# Fitting a minibinder to a mixed surface on DinB

How can one small protein satisfy oily and charged groups side by side? This site on the damage-inducible protein DinB from Acidobacteriota mixes exposed phenylalanines with arginines, lysines and histidines. Covering nonpolar surface can help binding, but a polar group stripped of water needs a new partner.

Target sequence: MATISQANVEPAAAPAVAPILQELREEIPATRRLLERVPGDKLAWKPHPKSRSLGELASHIAMIPGMAERVAKHDEFTAGTSATPIQGGIEGIRETFERNAKLADEMLSQMTQQEALAEWRLLFNGREIFRMERAAVLRKTLLNHIYHHRGQLSVYLRLLDVSVPMVYGPTADENPFA

Starting 63-residue binder: GEVRFNDDAVDEFLNEIADNYPGVSIDDGDVYPDSDSNISDDALMAAEILLLFWPDYQEQLRQ

Folding the sequences together gives this model.
């Protein structure tokens, strides 16, 4: 059956984005586990006046996979209409995360090698701030970005006395060896 | 490829954020508005993307 129609086989992701896509697919479930622990009645809580609230941090994490569309659809960042804030509290945040994760998977799966290696530019008021290979922008905006904020979220959960799930290995709350 | 920055454009952008969006806070390498900010979502996103590449920018300046 697999040899009957080559047209029915999803193409492998382009080499420049395949490692990024594979890593994203592994990290989305880990990020979901943390978002599932966020207490919906504590979204306004802040660990410090200069820090994001729990709701702001969780919302930011949910939006990160959505940056894939902004990076993938254009050769440059372009001005658009205002983004709508996430509605519906923690359930709206989790739903947004899942929708954005699916969209990111689709955008990276469909990206050609030529598109992945093309230069992408950050513009403001028509002036180029920087340019970089699209694949490198995707790695930073999707992976490095989520790791940073996901680490922050695990500390927020601890400070709120919420059980911290395993992301890579045991935590004080989840230890399969205990 | 390596990222390449337009130094004057970086300075101009950050000055414009600072001068025109007084409700915008920069903290821990992130940019986000307080409740009174009038910064456009696109300007905020551009700042966040730039900051993800900030170590690369600092390296370019040393060269």
């Amino acid at each position: 059956m697999a040899t009957i129609s080559q047209a029915n086989v999803e193409p492998a992701a382009a080499p420049a984005v395949a490692p990024i896509l594979q890593e994203l697919r592994e990290e989305i479930p880990a990020t979901r586990r943390l978002l599932e622990r966020v207490p919906g009645d504590k979204l306004a809580w802040k660990p410090h006046p200069k820090s994001r609230s729990l709701g702001e941090l969780a919302s930011h994490i949910a939006m990160i996979p959505g940056m894939a569309e902004r990076v993938a659809k254009h050769d440059e960042f372009t001005a658009g209409t205002s983004a709508t804030p996430i509605q519906g509290g923690i359930e709206g945040i989790r739903e947004t995360f899942e929708r954005n994760a699916k969209l990111a998977d689709e955008m990276l799966s469909q990206m050609t090698q030529q598109e992945a290696l093309a230069e992408w530019r950050l513009l403001f008021n028509g002036r180029e701030i920087f340019r970089m290979e699209r694949a490198a922008v995707l790695r930073k905006t999707l992976l490095n970005h989520i790791y940073h904020h996901r680490g922050q979220l695990s500390v927020y959960l601890r400070l709120l006395d919420v059980s911290v799930p395993m992301v890579y290995g045991p935590t004080a709350d989840e230890n399969p060896f205990a | 490829g390596e990222v390449r920055f337009n130094d004057d454009a970086v300075d101009e952008f950050l000055n414009e954020i600072a001068d025109n969006y007084p409700g915008v806070s920069i903290d821990d390498g992130d940019v986000y508005p307080d409740s009174d900010s009038n910064i456009s979502d696109d300007a905020l996103m551009a700042a966040e993307i730039l900051l993800l590449f900030w170590p690369d920018y600092q390296e370019q300046l040393r060269q």

All structures and changes in binding here are predictions, not measurements. Each variant makes two swaps in the binder and is compared with the baseline, the best design so far. Explanations are therefore inferences, and rarely single out one swap.

## The first strand and first helix

What does A9V/P55D do, with one swap in each helix?

Result: Predicted binding is improved, and both swaps enter the baseline. Binder A9 touched only target R127, while the branched valine also reaches E128 and I129, plausibly filling spare room. Position 55 has no steady target contact with either residue.

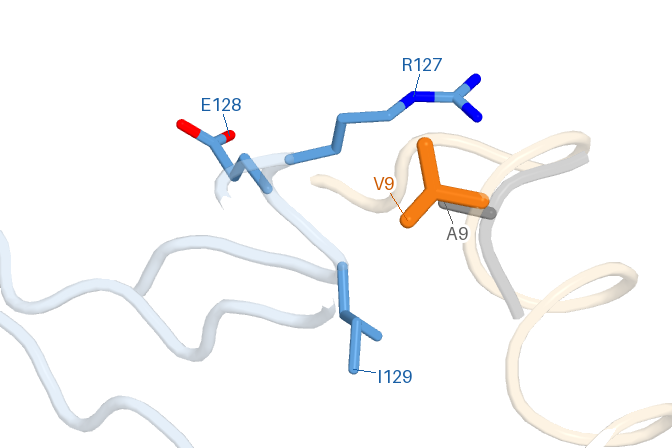
A9V beside target R127, E128 and I129, with the old side chain gray, the new one orange and target residues blue. Each close-up shows one of several predicted models, with close polar atoms joined by dashes; the discussion ignores those that don't recur across predictions.

How does R4Q/F13H fare, in the first strand and first helix?

Result: It is computed to be strongly unfavorable, and the baseline stays. Binder R4 formed a salt bridge with target E119 and paired backbones with R131, while binder F13 lay against target F124 and I129. Removing a charge and making a ring more polar could each hurt, but the variant has no reliable pose to inspect.

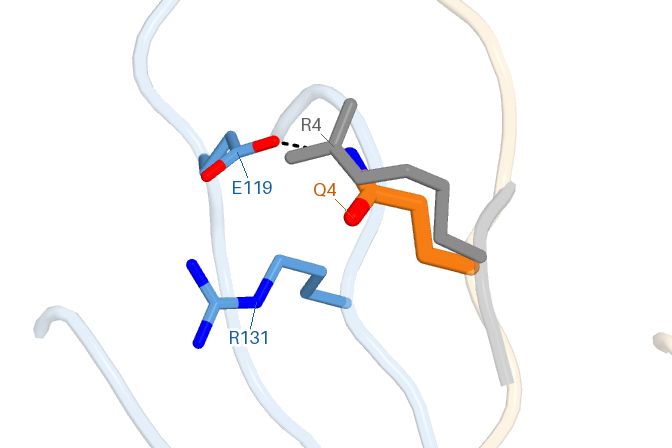
R4Q with target E119 and R131.

What about G1W/D41H, at the N-terminus and in the second helix?

Result: This variant is predicted to bind worse and is dropped. Tryptophan rests on target E133 and A136, where glycine made little contact. Histidine gives up the aspartate's packing on target S82, and binder I49 loses target M67. New hydrogen bonds from binder E48 to target H60 and H145 apparently do not compensate.

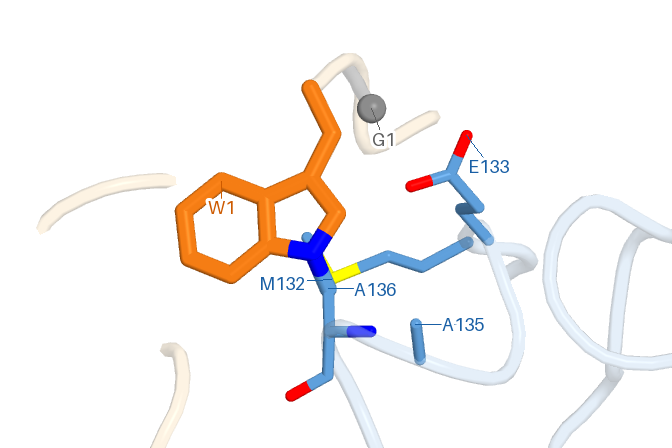
G1W near target M132, E133 and A136.

How does the interface respond to F5L/D28Y, in the first strand and a loop?

Result: Predicted binding is greatly reduced, so neither swap is kept. Binder F5 packed against target F130, and binder D28 hydrogen-bonded to target H148 and Q152. Leucine lacks the flat ring and tyrosine is much bulkier than aspartate, but the placement is too uncertain to blame either.

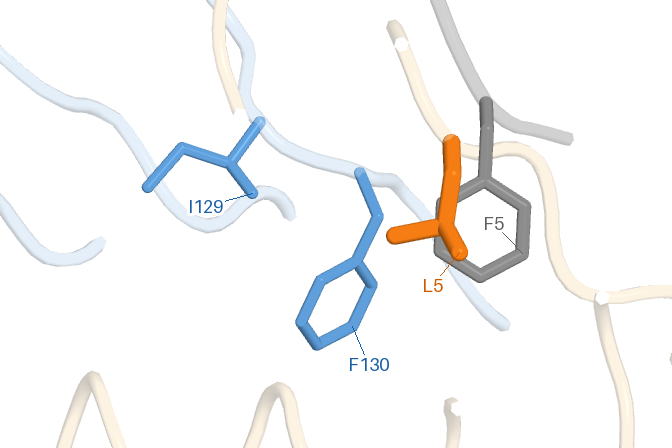
F5L next to target I129 and F130.

## The third strand and second helix

What follows from V31D/E48Q, which adds an acid to the third strand and removes one from the second helix?

Result: The pair is computed to be very unfavorable and is discarded. Binder D31 gains a backbone hydrogen bond with target K50. However, binder E48 and D30 both lose their salt bridges to target R52. Neutral glutamine only grazes that arginine, suggesting that charge matters here.

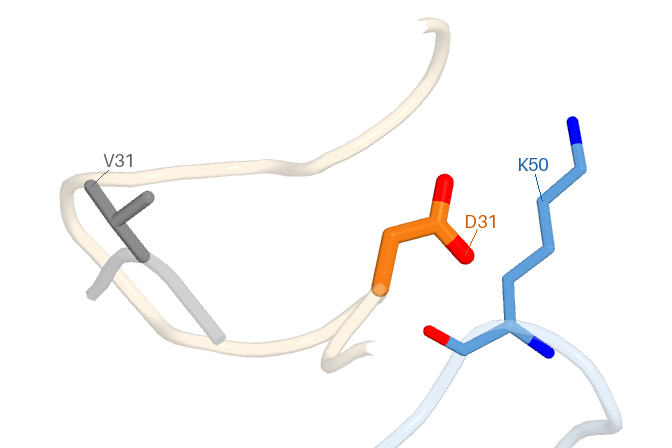
V31D near target K50, with the old binder laid onto the new pose.

What happens with E12N/F53N, an asparagine in each helix?

Result: Predicted binding is reduced, leaving the baseline in place. Binder position 12 loses its salt bridge to target R127. Binder F53 covered target F130, M132, V137 and K140; asparagine hydrogen-bonds to K140 but leaves F130 and V137. A small amide seems a poor cover for this mostly oily patch.

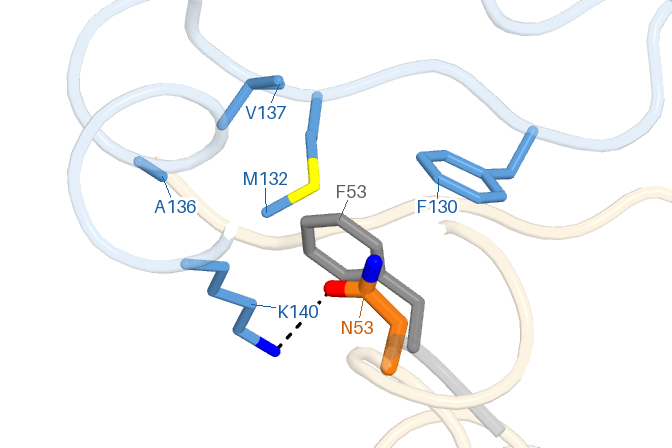
F53N among target F130, M132, V137 and K140.

## Along the N-terminal segment

What is the effect of V3P/E16Y, in the opening loop and first helix?

Result: It is predicted to bind better and becomes the baseline. Proline keeps valine's contacts with target F130 and M132, and tyrosine, like glutamate, lies against target F124. A stiffer loop or ring-on-ring packing might help, although the direct partners are unchanged. Elsewhere, binder A46 reaches target A79 and binder E48 hydrogen-bonds to target H60.

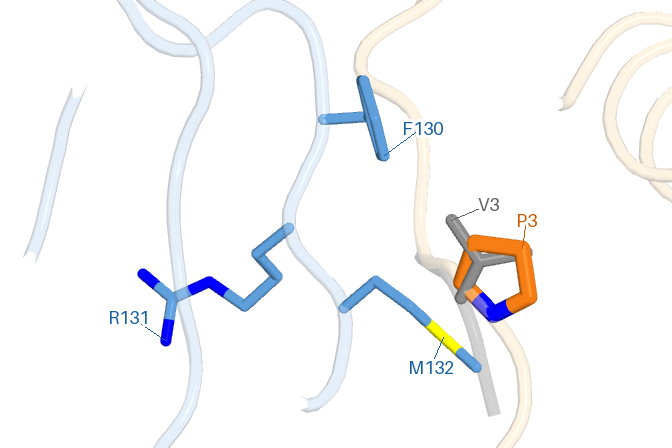
V3P beside target F130, R131 and M132.

How does N6M/D30N play out, in the first and third strands?

Result: The change is computed to be unfavorable and is not retained. Methionine preserves backbone pairing with target I129, but cannot make the side-chain hydrogen bond that binder N6 gave to the backbone of target E128. Binder position 30 also loses its hydrogen bond to target H148. Both polar links may be useful.

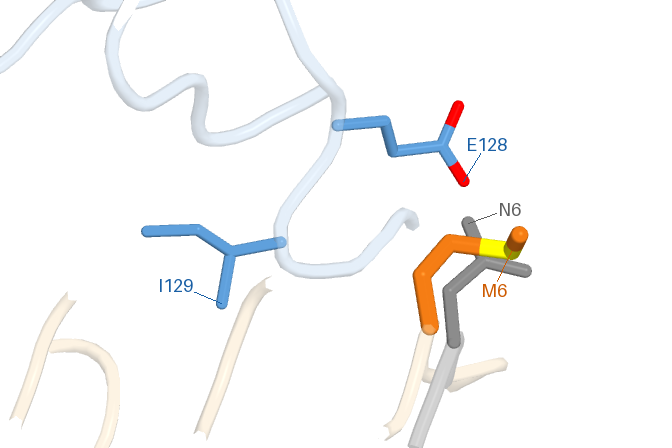
N6M with target E128 and I129.

## The face of the second helix

What comes of Y16E/E48L, which restores one glutamate and replaces another?

Result: This variant is predicted to bind worse, and the baseline holds. Binder position 16 still touches target F124. Binder E48 bridged to target R52 and hydrogen-bonded to H60 and H145, whereas leucine merely leans on H145. A hydrocarbon cannot satisfy these polar partners, though losing the tyrosine may also count.

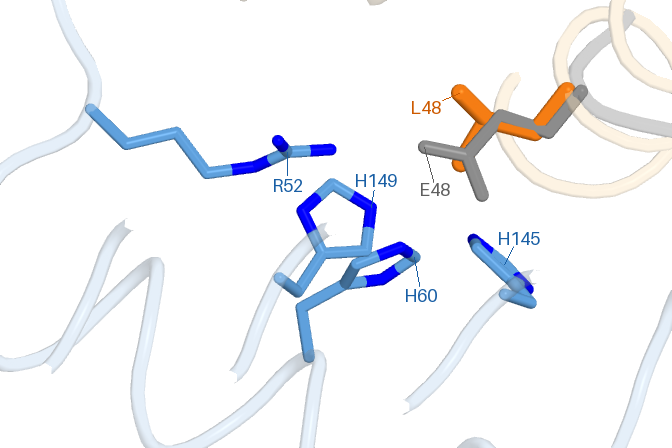
E48L facing target R52, H60, H145 and H149.

And E48Y/L50N, both in the second helix?

Result: Predicted binding is sharply reduced, and both swaps are rejected. Tyrosine packs on target H145 without the glutamate's salt bridge or hydrogen bonds. Asparagine only brushes target I129, which binder L50 packed against, and binder I49 loses target W120. Both swaps plausibly mismatch their surroundings.

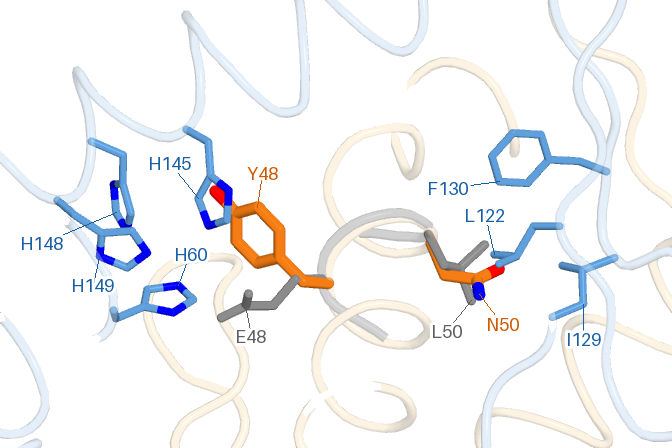
E48Y/L50N with target H60, L122, I129, F130 and H145.

What does V10F/D42G do, enlarging a side chain in the first helix and deleting one in the second?

Result: It is computed to be unfavorable and is set aside. Phenylalanine makes fuller contact with target I129. Glycine hydrogen-bonds to target T81 through the backbone, but gives up binder D42's salt bridge to target R70 and packing on F77. It may also loosen the helix.

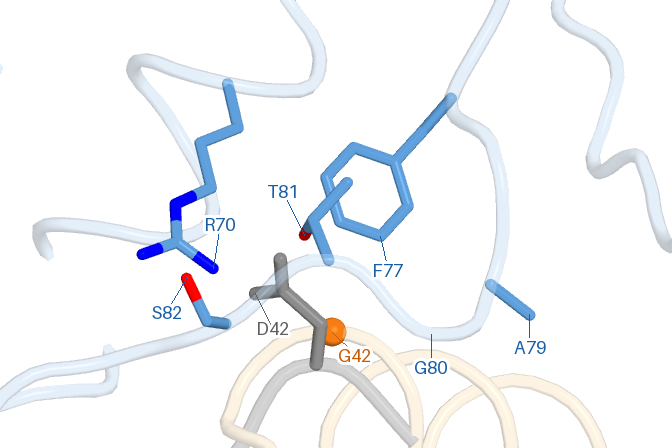
D42G near target R70, F77 and T81.

How does S25T/A43M fare, in the second strand and second helix?

Result: Predicted binding is improved, and the pair joins the baseline. Binder A43 scarcely reached target G80, while the longer methionine lies across A79 and G80, small residues that leave room for it. Binder position 25 has no steady target contact, so methionine is the likelier contributor.

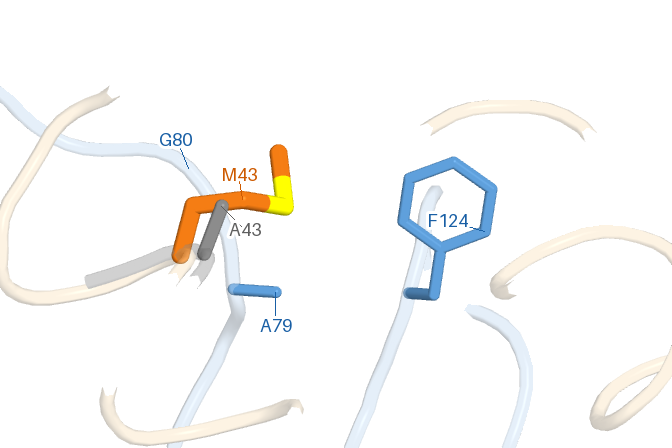
A43M beside target A79, G80 and F124.

## The helices and neighboring loops

What happens with P3E/F13H, in the opening loop and first helix?

Result: The variant is predicted to bind worse and is not carried forward. Glutamate loses proline's packing on target M132. Histidine keeps target F124 and I129 but loses A79, so both positions may prefer nonpolar residues. F13H cost more alongside R4Q, hinting that binder R4 matters, although the baselines differ.

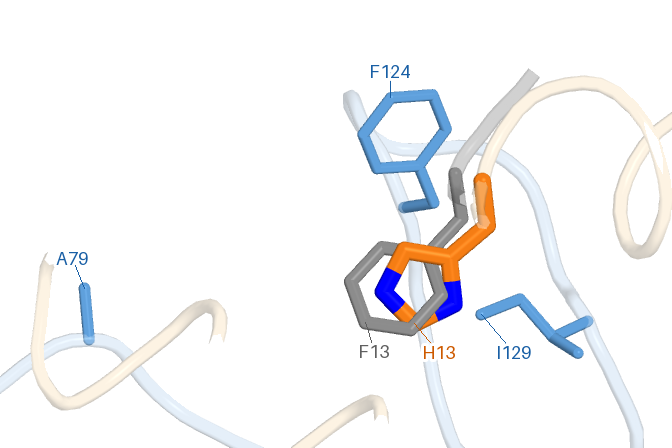
F13H among target A79, F124 and I129.

What about S37T/L44V, in a loop and the second helix?

Result: This pair is computed to be favorable and updates the baseline. Binder position 37 has no steady target contact, and V44 only skims target R52. Elsewhere, binder D8 gains a salt bridge to target R127. The swapped residues' own contacts do not explain the gain.

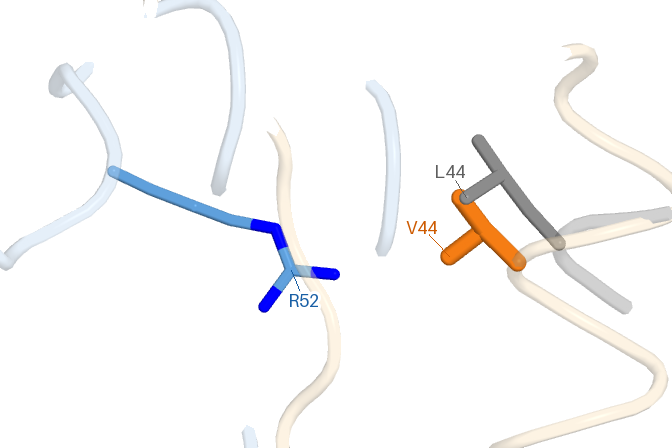
L44V near target R52.

How does D28S/D42E compare, shortening a loop residue and lengthening an acid in the second helix?

Result: Predicted binding is essentially unchanged, so the baseline stays. Binder position 28 now makes only glancing contact with target H148, with either residue. Glutamate keeps the salt bridge to target R70 and packing on F77, suggesting that either acid suits binder position 42.

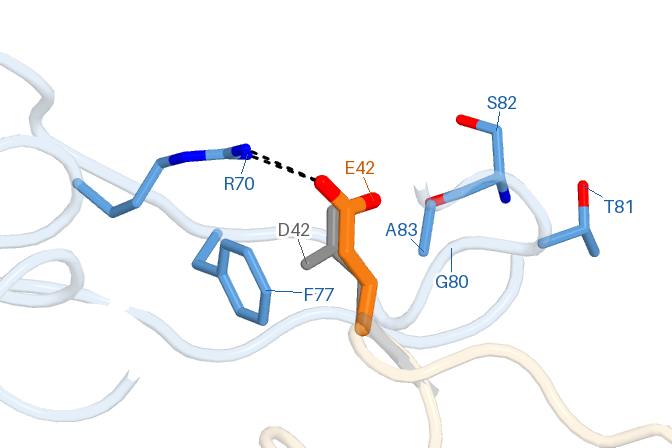
D42E with target R70, F77, G80 and T81.

What is the effect of D42I/E48Y, replacing two acids in the second helix?

Result: It is predicted to bind far worse and is dropped. Isoleucine packs on target F77, A79 and G80 but cannot pair with R70. Tyrosine offers target R52 a hydrogen bond in place of a salt bridge, and no longer hydrogen-bonds to H60 or H145. Packing apparently cannot replace these charged interactions.

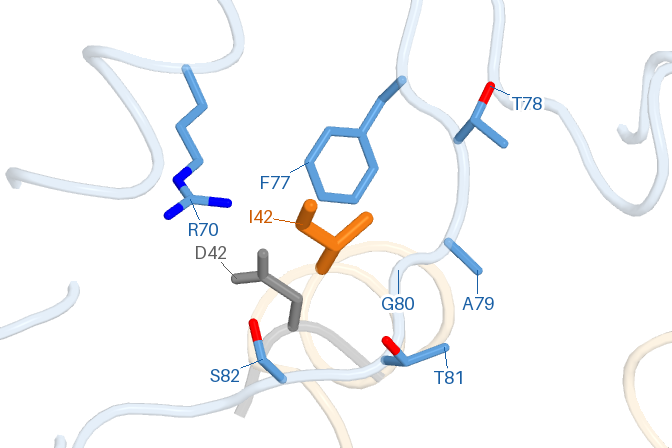
D42I near target R70, F77, A79 and G80.

## What this target wants

The best design combines A9V/P55D, V3P/E16Y, S25T/A43M and S37T/L44V, and is predicted to bind far better than the start.

Final sequence: GEPRFNDDVVDEFLNYIADNYPGVTIDDGDVYPDSDTNISDDMVMAAEILLLFWDDYQEQLRQ

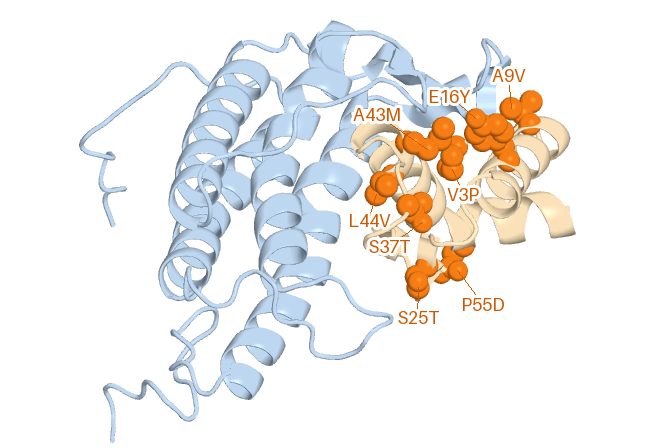
The final complex, with the target pale blue, the binder pale orange and side chains that differ from the start as orange spheres.

The predictions favor acids facing the target's basic and histidine-rich regions. Binder E48 meets target R52, H60 and H145, and every variant replacing it has reduced predicted binding. Binder position 42 takes aspartate or glutamate against target R70. Binder D30 engages target R52, H148, H149 and Q152, while binder D8 and E12 pair with target R127.

They also favor nonpolar cover around target F124, I129, F130 and M132, supplied by binder P3, F5, V9, F13, Y16, I49, L50 and F53, with binder M43 over target A79 and G80. Binder R4 and N6 hold the first strand against the target through both backbone and side-chain bonds.

Within the limits of paired swaps, the predictions argue against neutralizing the interface acids, putting polar residues into the oily patch, or trading a well-matched polar bond for bulk.